Client: My target is a tail assembly chaperone E/41/14-like protein from Shinella: MTTYTLKTPVEHNNKTYSTLTFRTAKVGDLMVVDAVKGEMTQSVAIIAAIADVPIQVIKGMDLLDFKGASEAAAPFLAGFEESTATGSTS

My starting design is an 82-residue minibinder: SENRRRAREALREVLRELEESEEPTNVDLMPVLRRLAEVLARKGVSRELIKEVVGSVFEEAIDTDNKEDIARALRRAIEALQ

Folding the sequences together gives this model.
């Protein structure tokens, strides 16, 4: 597991999120993301899924934090990124 | 059709699991959808219908982590497959 610390914490449902902890993506996560339309929305959805946080938290992140979180999550998403770049354009 | 019947059965299974949950206040959407996709696949539902069902629930419930709102989205998906 890898942890990413937000430079700008996000508030959602009266909670403050300051860190994200990523797990390895499962096939079921890919099946859900495959049903999601829009490349940016897919990226937000998969990060929310493997970080186990509400999707609204990821949507509320500063852009620099989102890029940093995406880079920290990339090892857990390697297969997904190939699928997203290829499969979702069909 | 058999495809739609199996999809309704999968939706009802996930809906029941959600309603029987001991944590009633907030439920994250993504784990619910992952479970839904997994159950749909296990019941032999086609990939096209899985994407349609999961996508529609996602679009309806993306703005909420409320258990009742997610359950409502699942019920509407069942009705759409009648």
């Amino acid at each position: 597991m890898t942890t990413y610390t937000l430079k700008t914490p996000v508030e959602h449902n009266n909670k403050t999120y300051s860190t994200l902890t990523f797990r390895t993506a499962k096939v079921g996560d890919l099946m859900v993301v495959d049903a999601v339309k829009g490349e940016m929305t897919q990226s937000v959805a998969i990060i929310a899924a493997i970080a186990d946080v509400p999707i609204q938290v990821i949507k509320g992140m500063d852009l620099l934090d989102f890029k940093g979180a995406s880079e920290a999550a990339a090892p857990f998403l390697a297969g997904f990124e190939e699928s997203t770049a290829t499969g979702s354009t069909s | 059709s058999e495809n739609r019947r199996r999809a309704r059965e999968a939706l009802r299974e996930v809906l029941r699991e959600l309603e029987e949950s001991e944590e009633p206040t907030n439920v994250d959407l993504m784990p619910v959808l992952r479970r839904l996709a997994e159950v749909l696949a296990r019941k032999g539902v086609s990939r096209e219908l899985i994407k349609e069902v999961v996508g529609s629930v996602f679009e309806e419930a993306i703005d909420t982590d409320n258990k009742e709102d997610i359950a409502r989205a699942l019920r509407r998906a069942i009705e759409a497959l009648q």

Where do they meet?

Consultant: Mainly along binder helices 2 and 3. The binder's M30, L33, V54 and F58 cover a largely nonpolar patch that includes target V32, V36, A45 and I55. Around it, binder R34, K51 and D63 form salt bridges with target D29, D34 and K59, respectively. All structures and binding effects here are computed rather than measured, and may be mistaken.

Client: Binder I62 rests against target I55 and makes a backbone hydrogen bond to target Q56. Tell me what I62→M does to affinity.

Consultant: It leaves predicted affinity about unchanged. Methionine keeps the hydrogen bond but gives up target I55, apparently at little cost. The start remains our working design, the reference for each mutant until one improves on it.

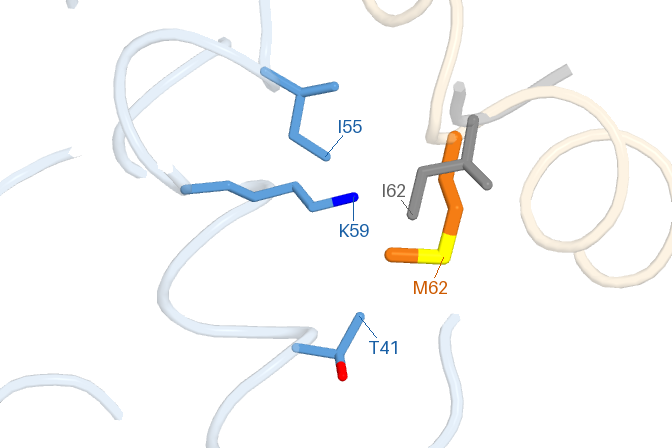
I62→M near target T41, I55 and K59, with the old side chain gray, the new one orange and target residues blue. Each close-up shows one of several predicted models, with close polar atoms joined by dashes; the text counts only contacts that most of the models share.

Client: Binder E59 grazes target K37. True or false: E59→T would boost affinity.

Consultant: False; predicted affinity stays level. Threonine has no steady target contact, suggesting that the glancing charge pairing contributes little.

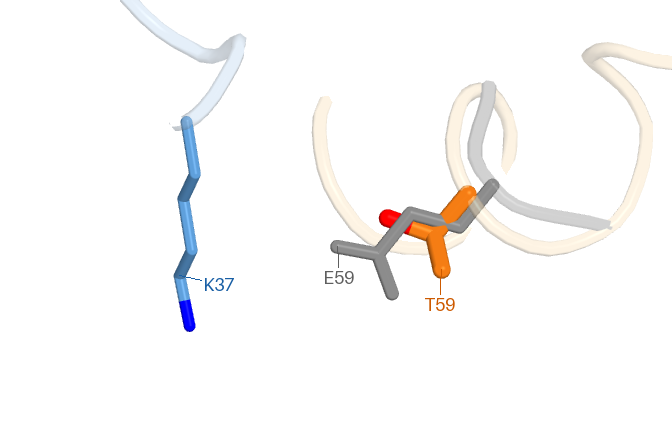
E59→T beside target K37.

Client: Does E59→Q, at that same spot by target K37, represent an improvement?

Consultant: No; modelled binding is neither better nor worse. Glutamine still brushes target K37. Both neutral replacements also cost binder I62 its contact with target I55, without evident harm.

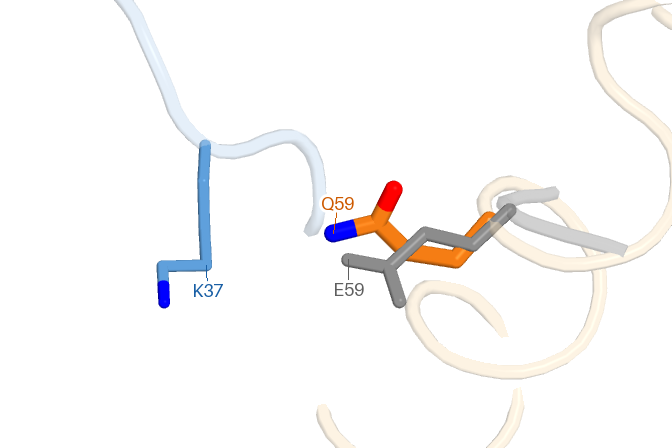
E59→Q beside target K37.

Client: Binder D28, in a loop, lies against target P54. Could D28→N weaken the interaction?

Consultant: Unlikely; it is predicted to strengthen it, and joins the working design. Asparagine contacts target V53 as well as P54, and binder M30 gains target I55. The neutral amide can also hydrogen-bond to target D52, which an aspartate would probably repel.

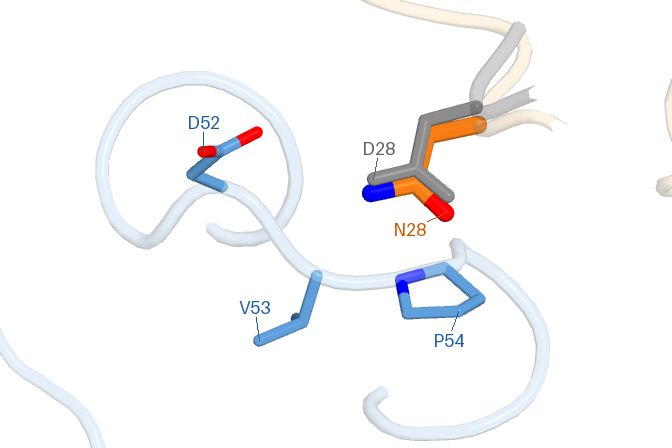
D28→N with target D52, V53 and P54.

Client: Binder R34 and K51 pair with target D29 and D34, while binder E38 skims target G28. Would R34→K, E38→L and K51→A be worth keeping together?

Consultant: No, predicted binding declines. Lysine preserves the bridge to target D29 and leucine settles against target G28, but contact with target K26 and the bridge to target D34 disappear. Either loss could contribute.

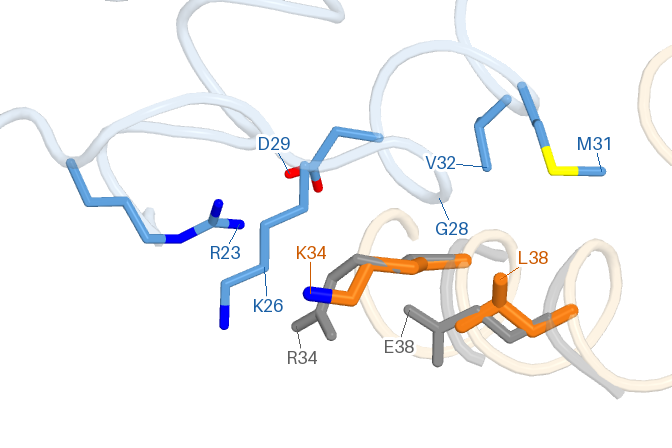
R34→K and E38→L near target K26, G28 and D29.

Client: Binder I62 meets target I55 and Q56, binder T64 grazes that glutamine, and binder A73 has no steady contact. What do I62→M, T64→L and A73→V do to affinity?

Consultant: They raise it in the prediction, so all three enter the working design. The contacts don't explain why: binder M62 and L64 touch the target only lightly, and V73 finds no partner. Since I62→M alone is neutral in the starting design, the other mutations or the combination probably matter.

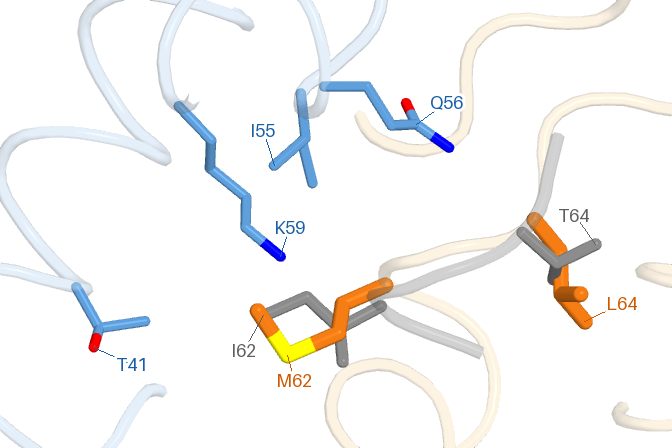
I62→M and T64→L near target T41, I55, Q56 and K59.

Client: Binder F58 nestles among target V36, T41, A45 and I55. Binder N26 and M62 make only light contacts, and E52 nothing steady. True or false: N26→E, E52→Y, F58→A and M62→I would boost affinity.

Consultant: False; predicted affinity drops sharply. Glutamate hydrogen-bonds to target N13 and isoleucine regains target I55, but alanine only just reaches target V36. Removing the ring probably leaves a hydrophobic gap, though this mutant doesn't isolate that effect.

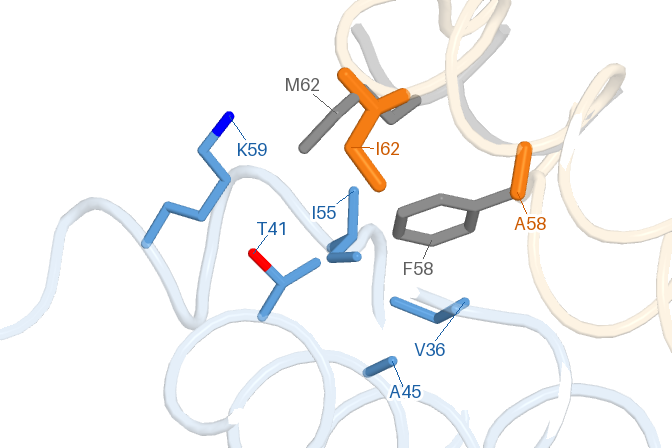
F58→A and M62→I with target V36, T41, A45 and I55.

Client: Binder M30 spans target V32, A45, A49 and I55, binder K51 bridges to target D34, and binder M62 and L64 skim target Q56. Do M30→I, K51→I, M62→Q and L64→A improve binding?

Consultant: No, they bring a large predicted regression. Binder I30 retains only target A49, and the bridge to target D34 goes, as do hydrogen bonds to target D52 and H12. New ones to target K59, Q56 and N13 apparently cannot compensate. Branched isoleucine may lack methionine's reach.

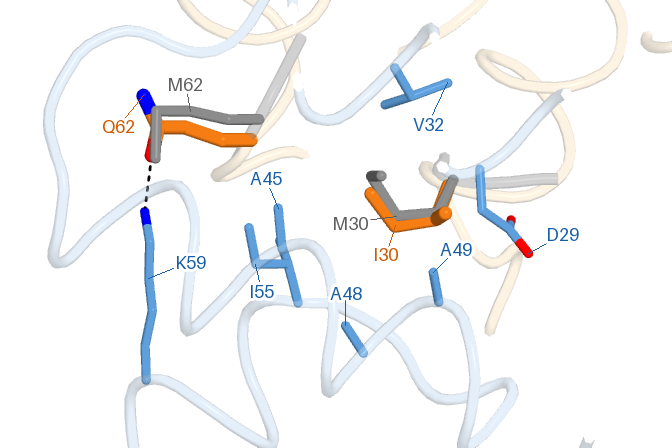
M30→I and M62→Q near target V32, A45, A49, I55 and K59.

Client: Binder N26 brushes target N13, binder E38 now sits against target G28, and binder D65 hydrogen-bonds to target H12 and N13. Could N26→L, E38→D and D65→E weaken the interaction?

Consultant: Yes, weakening is expected. Glutamate keeps those bonds and leucine leans on target N13, but the shorter aspartate loses target G28. Nearby, binder R34 and A37 lose packing against target D29 and M31, so helix 2 may sit less snugly.

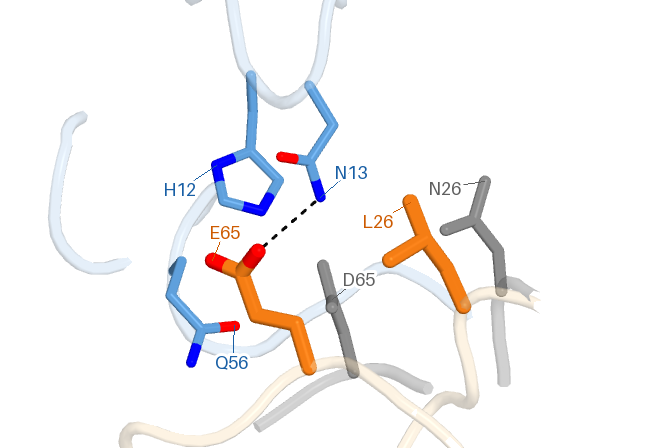
D65→E and N26→L with target H12, N13 and Q56.

Client: On binder helix 3, K51 pairs with target D34, V54 covers target V32 and A35, and F58 fills its patch. Would K51→Q, V54→I and F58→L be worth adopting?

Consultant: No, computed binding declines steeply. Isoleucine keeps valine's partners, but glutamine trades the salt bridge for a hydrogen bond, and leucine holds only target V36. Hydrophobicity without the ring's size may be insufficient there.

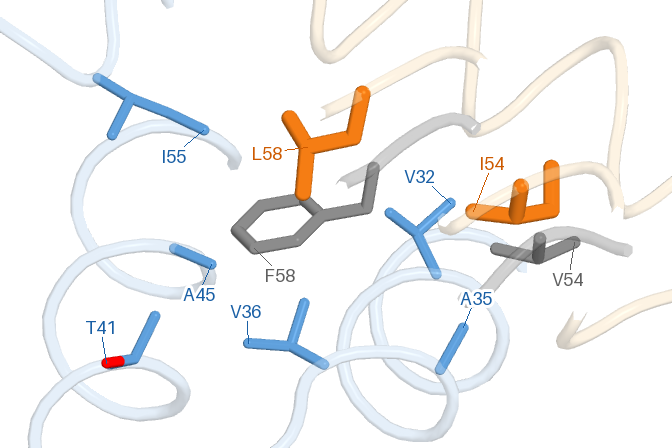
F58→L and V54→I with target V32, A35, V36, T41, A45 and I55.

Client: Binder N28 hydrogen-bonds to both the backbone and side chain of target D52. Tell me what N28→F does to affinity.

Consultant: It lowers predicted affinity. The ring lies along target D52, V53 and P54 but cannot supply those bonds. This single mutation suggests that polar pairing is worth more here than bulk.

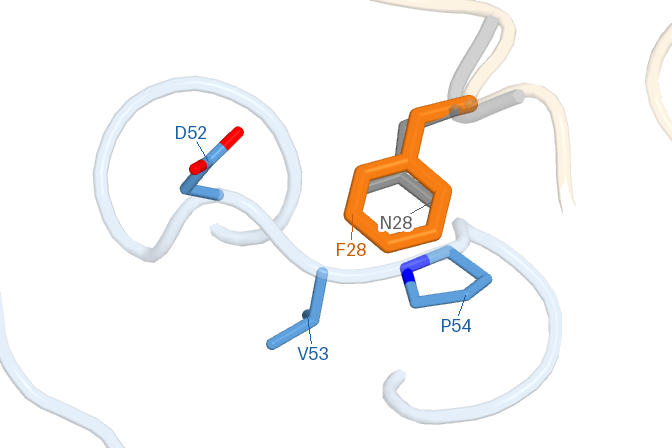
N28→F with target D52, V53 and P54.

Client: Binder N28 bonds to target D52, binder L33 touches target V32, and binder R34 runs along target K26, G28 and D29. True or false: N28→Q, L33→A and R34→Q would boost affinity.

Consultant: False; modelled affinity falls a long way. Binder Q28 bonds to the backbone of target D52 and V53, and alanine still meets target V32. Binder Q34 replaces the salt bridge to target D29 with a hydrogen bond, plausibly part of the cost.

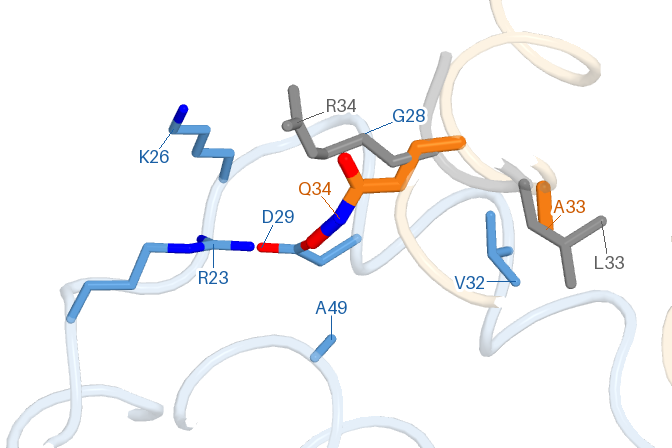
R34→Q and L33→A near target K26, G28, D29 and V32.

Client: Binder P24 has no steady partner, M30 occupies its nonpolar patch, A37 touches target M31, and binder M62 grazes target K59. Is the mutant with P24→D, M30→F, A37→L and M62→D an improvement?

Consultant: No, a major regression is predicted, despite a new salt bridge from binder D62 to target K59. Phenylalanine gains target V33 but loses target I55, and leucine adds target V32. The bulkier pair may disturb how helix 2 sits.

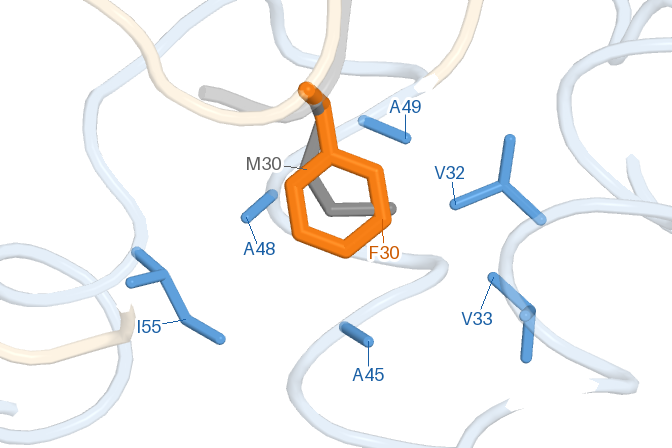
M30→F among target V32, V33, A45, A49 and I55.

Client: Binder R34 bridges to target D29, binder I50 now lacks steady contact, and binder D65 bonds to target H12 and N13. Could R34→K, I50→Q and D65→M weaken binding?

Consultant: Yes, that is the prediction. Lysine misses the bridge this time, and methionine touches target H12 and N13 without hydrogen bonds. Those losses seem to outweigh a new bridge from binder R47 to target D34.

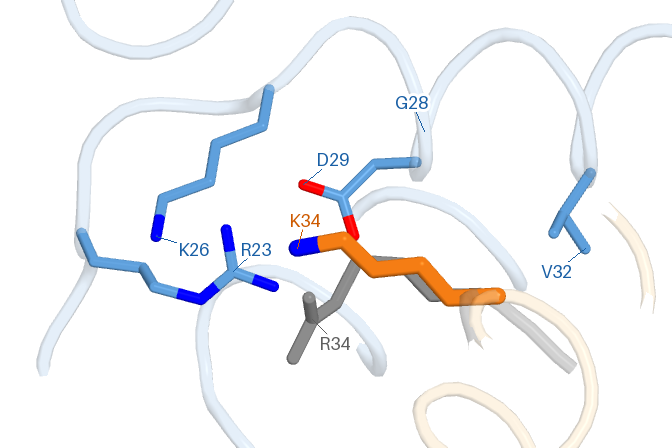
R34→K near target R23, K26, G28 and D29.

Client: Binder N26 lightly contacts target N13. Would N26→E alone be worth keeping?

Consultant: Not especially; predicted binding hardly changes, and the working design stands. Glutamate makes the same marginal contact, which probably counts for little.

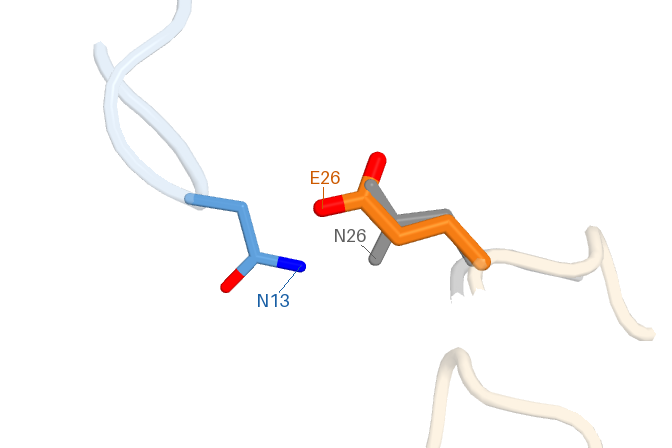
N26→E beside target N13.

Client: Binder L33 rests on target V32. What does L33→F do to affinity?

Consultant: It is expected to lower it. Phenylalanine still meets target V32, but binder M30 loses that contact, and binder D65 loses its bond to target H12. The ring may crowd the neighbouring methionine.

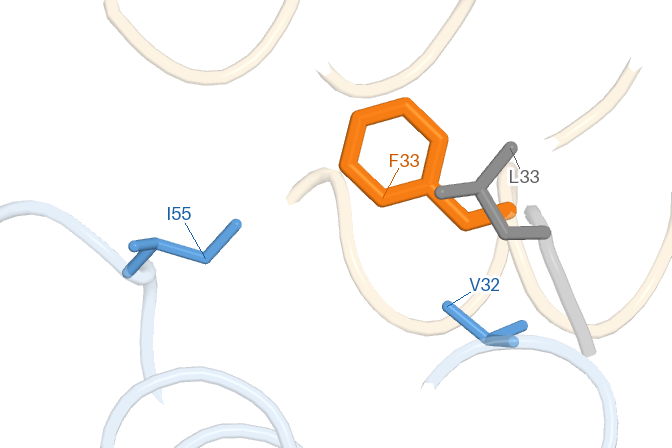
L33→F with target V32 and I55.

Client: Binder M30 reaches across to target I55, binder R34 and E38 meet target D29 and G28, and binder I50 has no firm partner. True or false: M30→A, R34→M, E38→N and I50→F would boost affinity.

Consultant: False; computed affinity goes far down. Phenylalanine picks up target M31, but alanine keeps only target A49 and methionine only target G28. Losing nonpolar coverage and a salt bridge together is the likely cause.

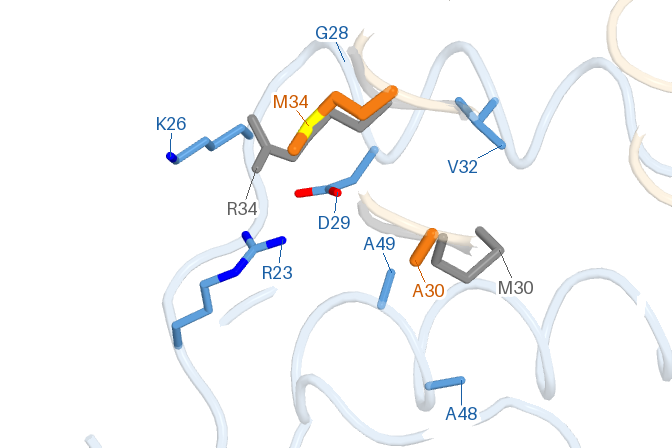
R34→M and M30→A near target G28, D29, V32 and A49.

Client: Binder N26 skims target N13, while binder E2, E52 and N66 make no steady contact. Do E2→R, N26→E, E52→Y and N66→K represent an improvement?

Consultant: Yes, a predicted improvement, and the working design takes all four. Glutamate now sits more fully against target N13, while the others still lack steady partners. N26→E alone is neutral, so the contacts offer no clear explanation. A more positive overall charge is one possibility.

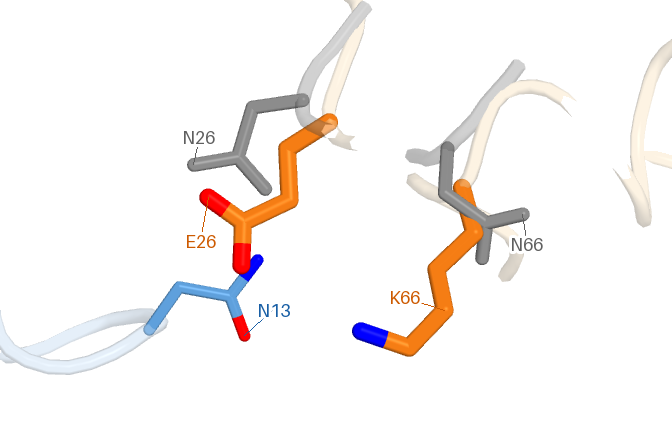
N26→E and N66→K with target N13.

Client: Which design comes out best overall?

Consultant: That one, with far better predicted binding than the start and a confidently modelled interface. It carries E2→R, N26→E, D28→N, E52→Y, I62→M, T64→L, N66→K and A73→V: SRNRRRAREALREVLRELEESEEPTEVNLMPVLRRLAEVLARKGVSRELIKYVVGSVFEEAMDLDKKEDIARVLRRAIEALQ

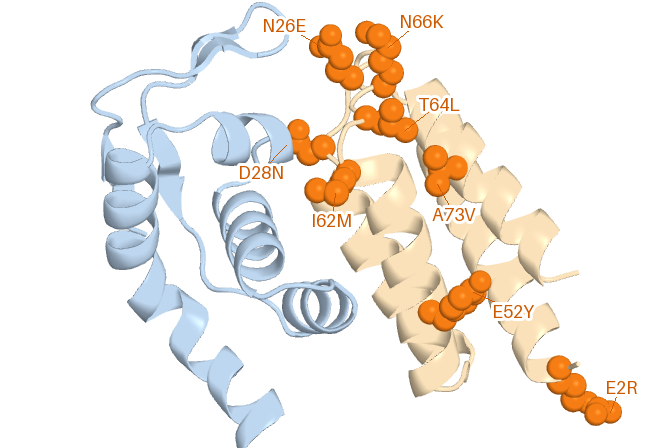
The final complex, with the target pale blue, the binder pale orange and side chains that differ from the start as orange spheres.

Client: So what does this target want from a binder?

Consultant: The predictions favor a closely fitted hydrophobic centre: binder M30 for reach, F58 for aromatic breadth, and moderately sized L33 and V54 over target V32. At binder position 28 they favor asparagine, a neutral hydrogen-bond donor for target D52. Around the rim, they favor keeping binder R34 and K51 opposite target D29 and D34, and binder D65 by target H12 and N13. Binder D63 also pairs with target K59, though no mutant tests it.

Single mutations argue against aspartate or phenylalanine at binder position 28, and phenylalanine at 33. Shrinking F58, replacing M30 or breaking the salt bridges also looks costly for predicted binding, but that evidence comes from combined mutations. Binder positions 26, 59 and 62 appear more tolerant.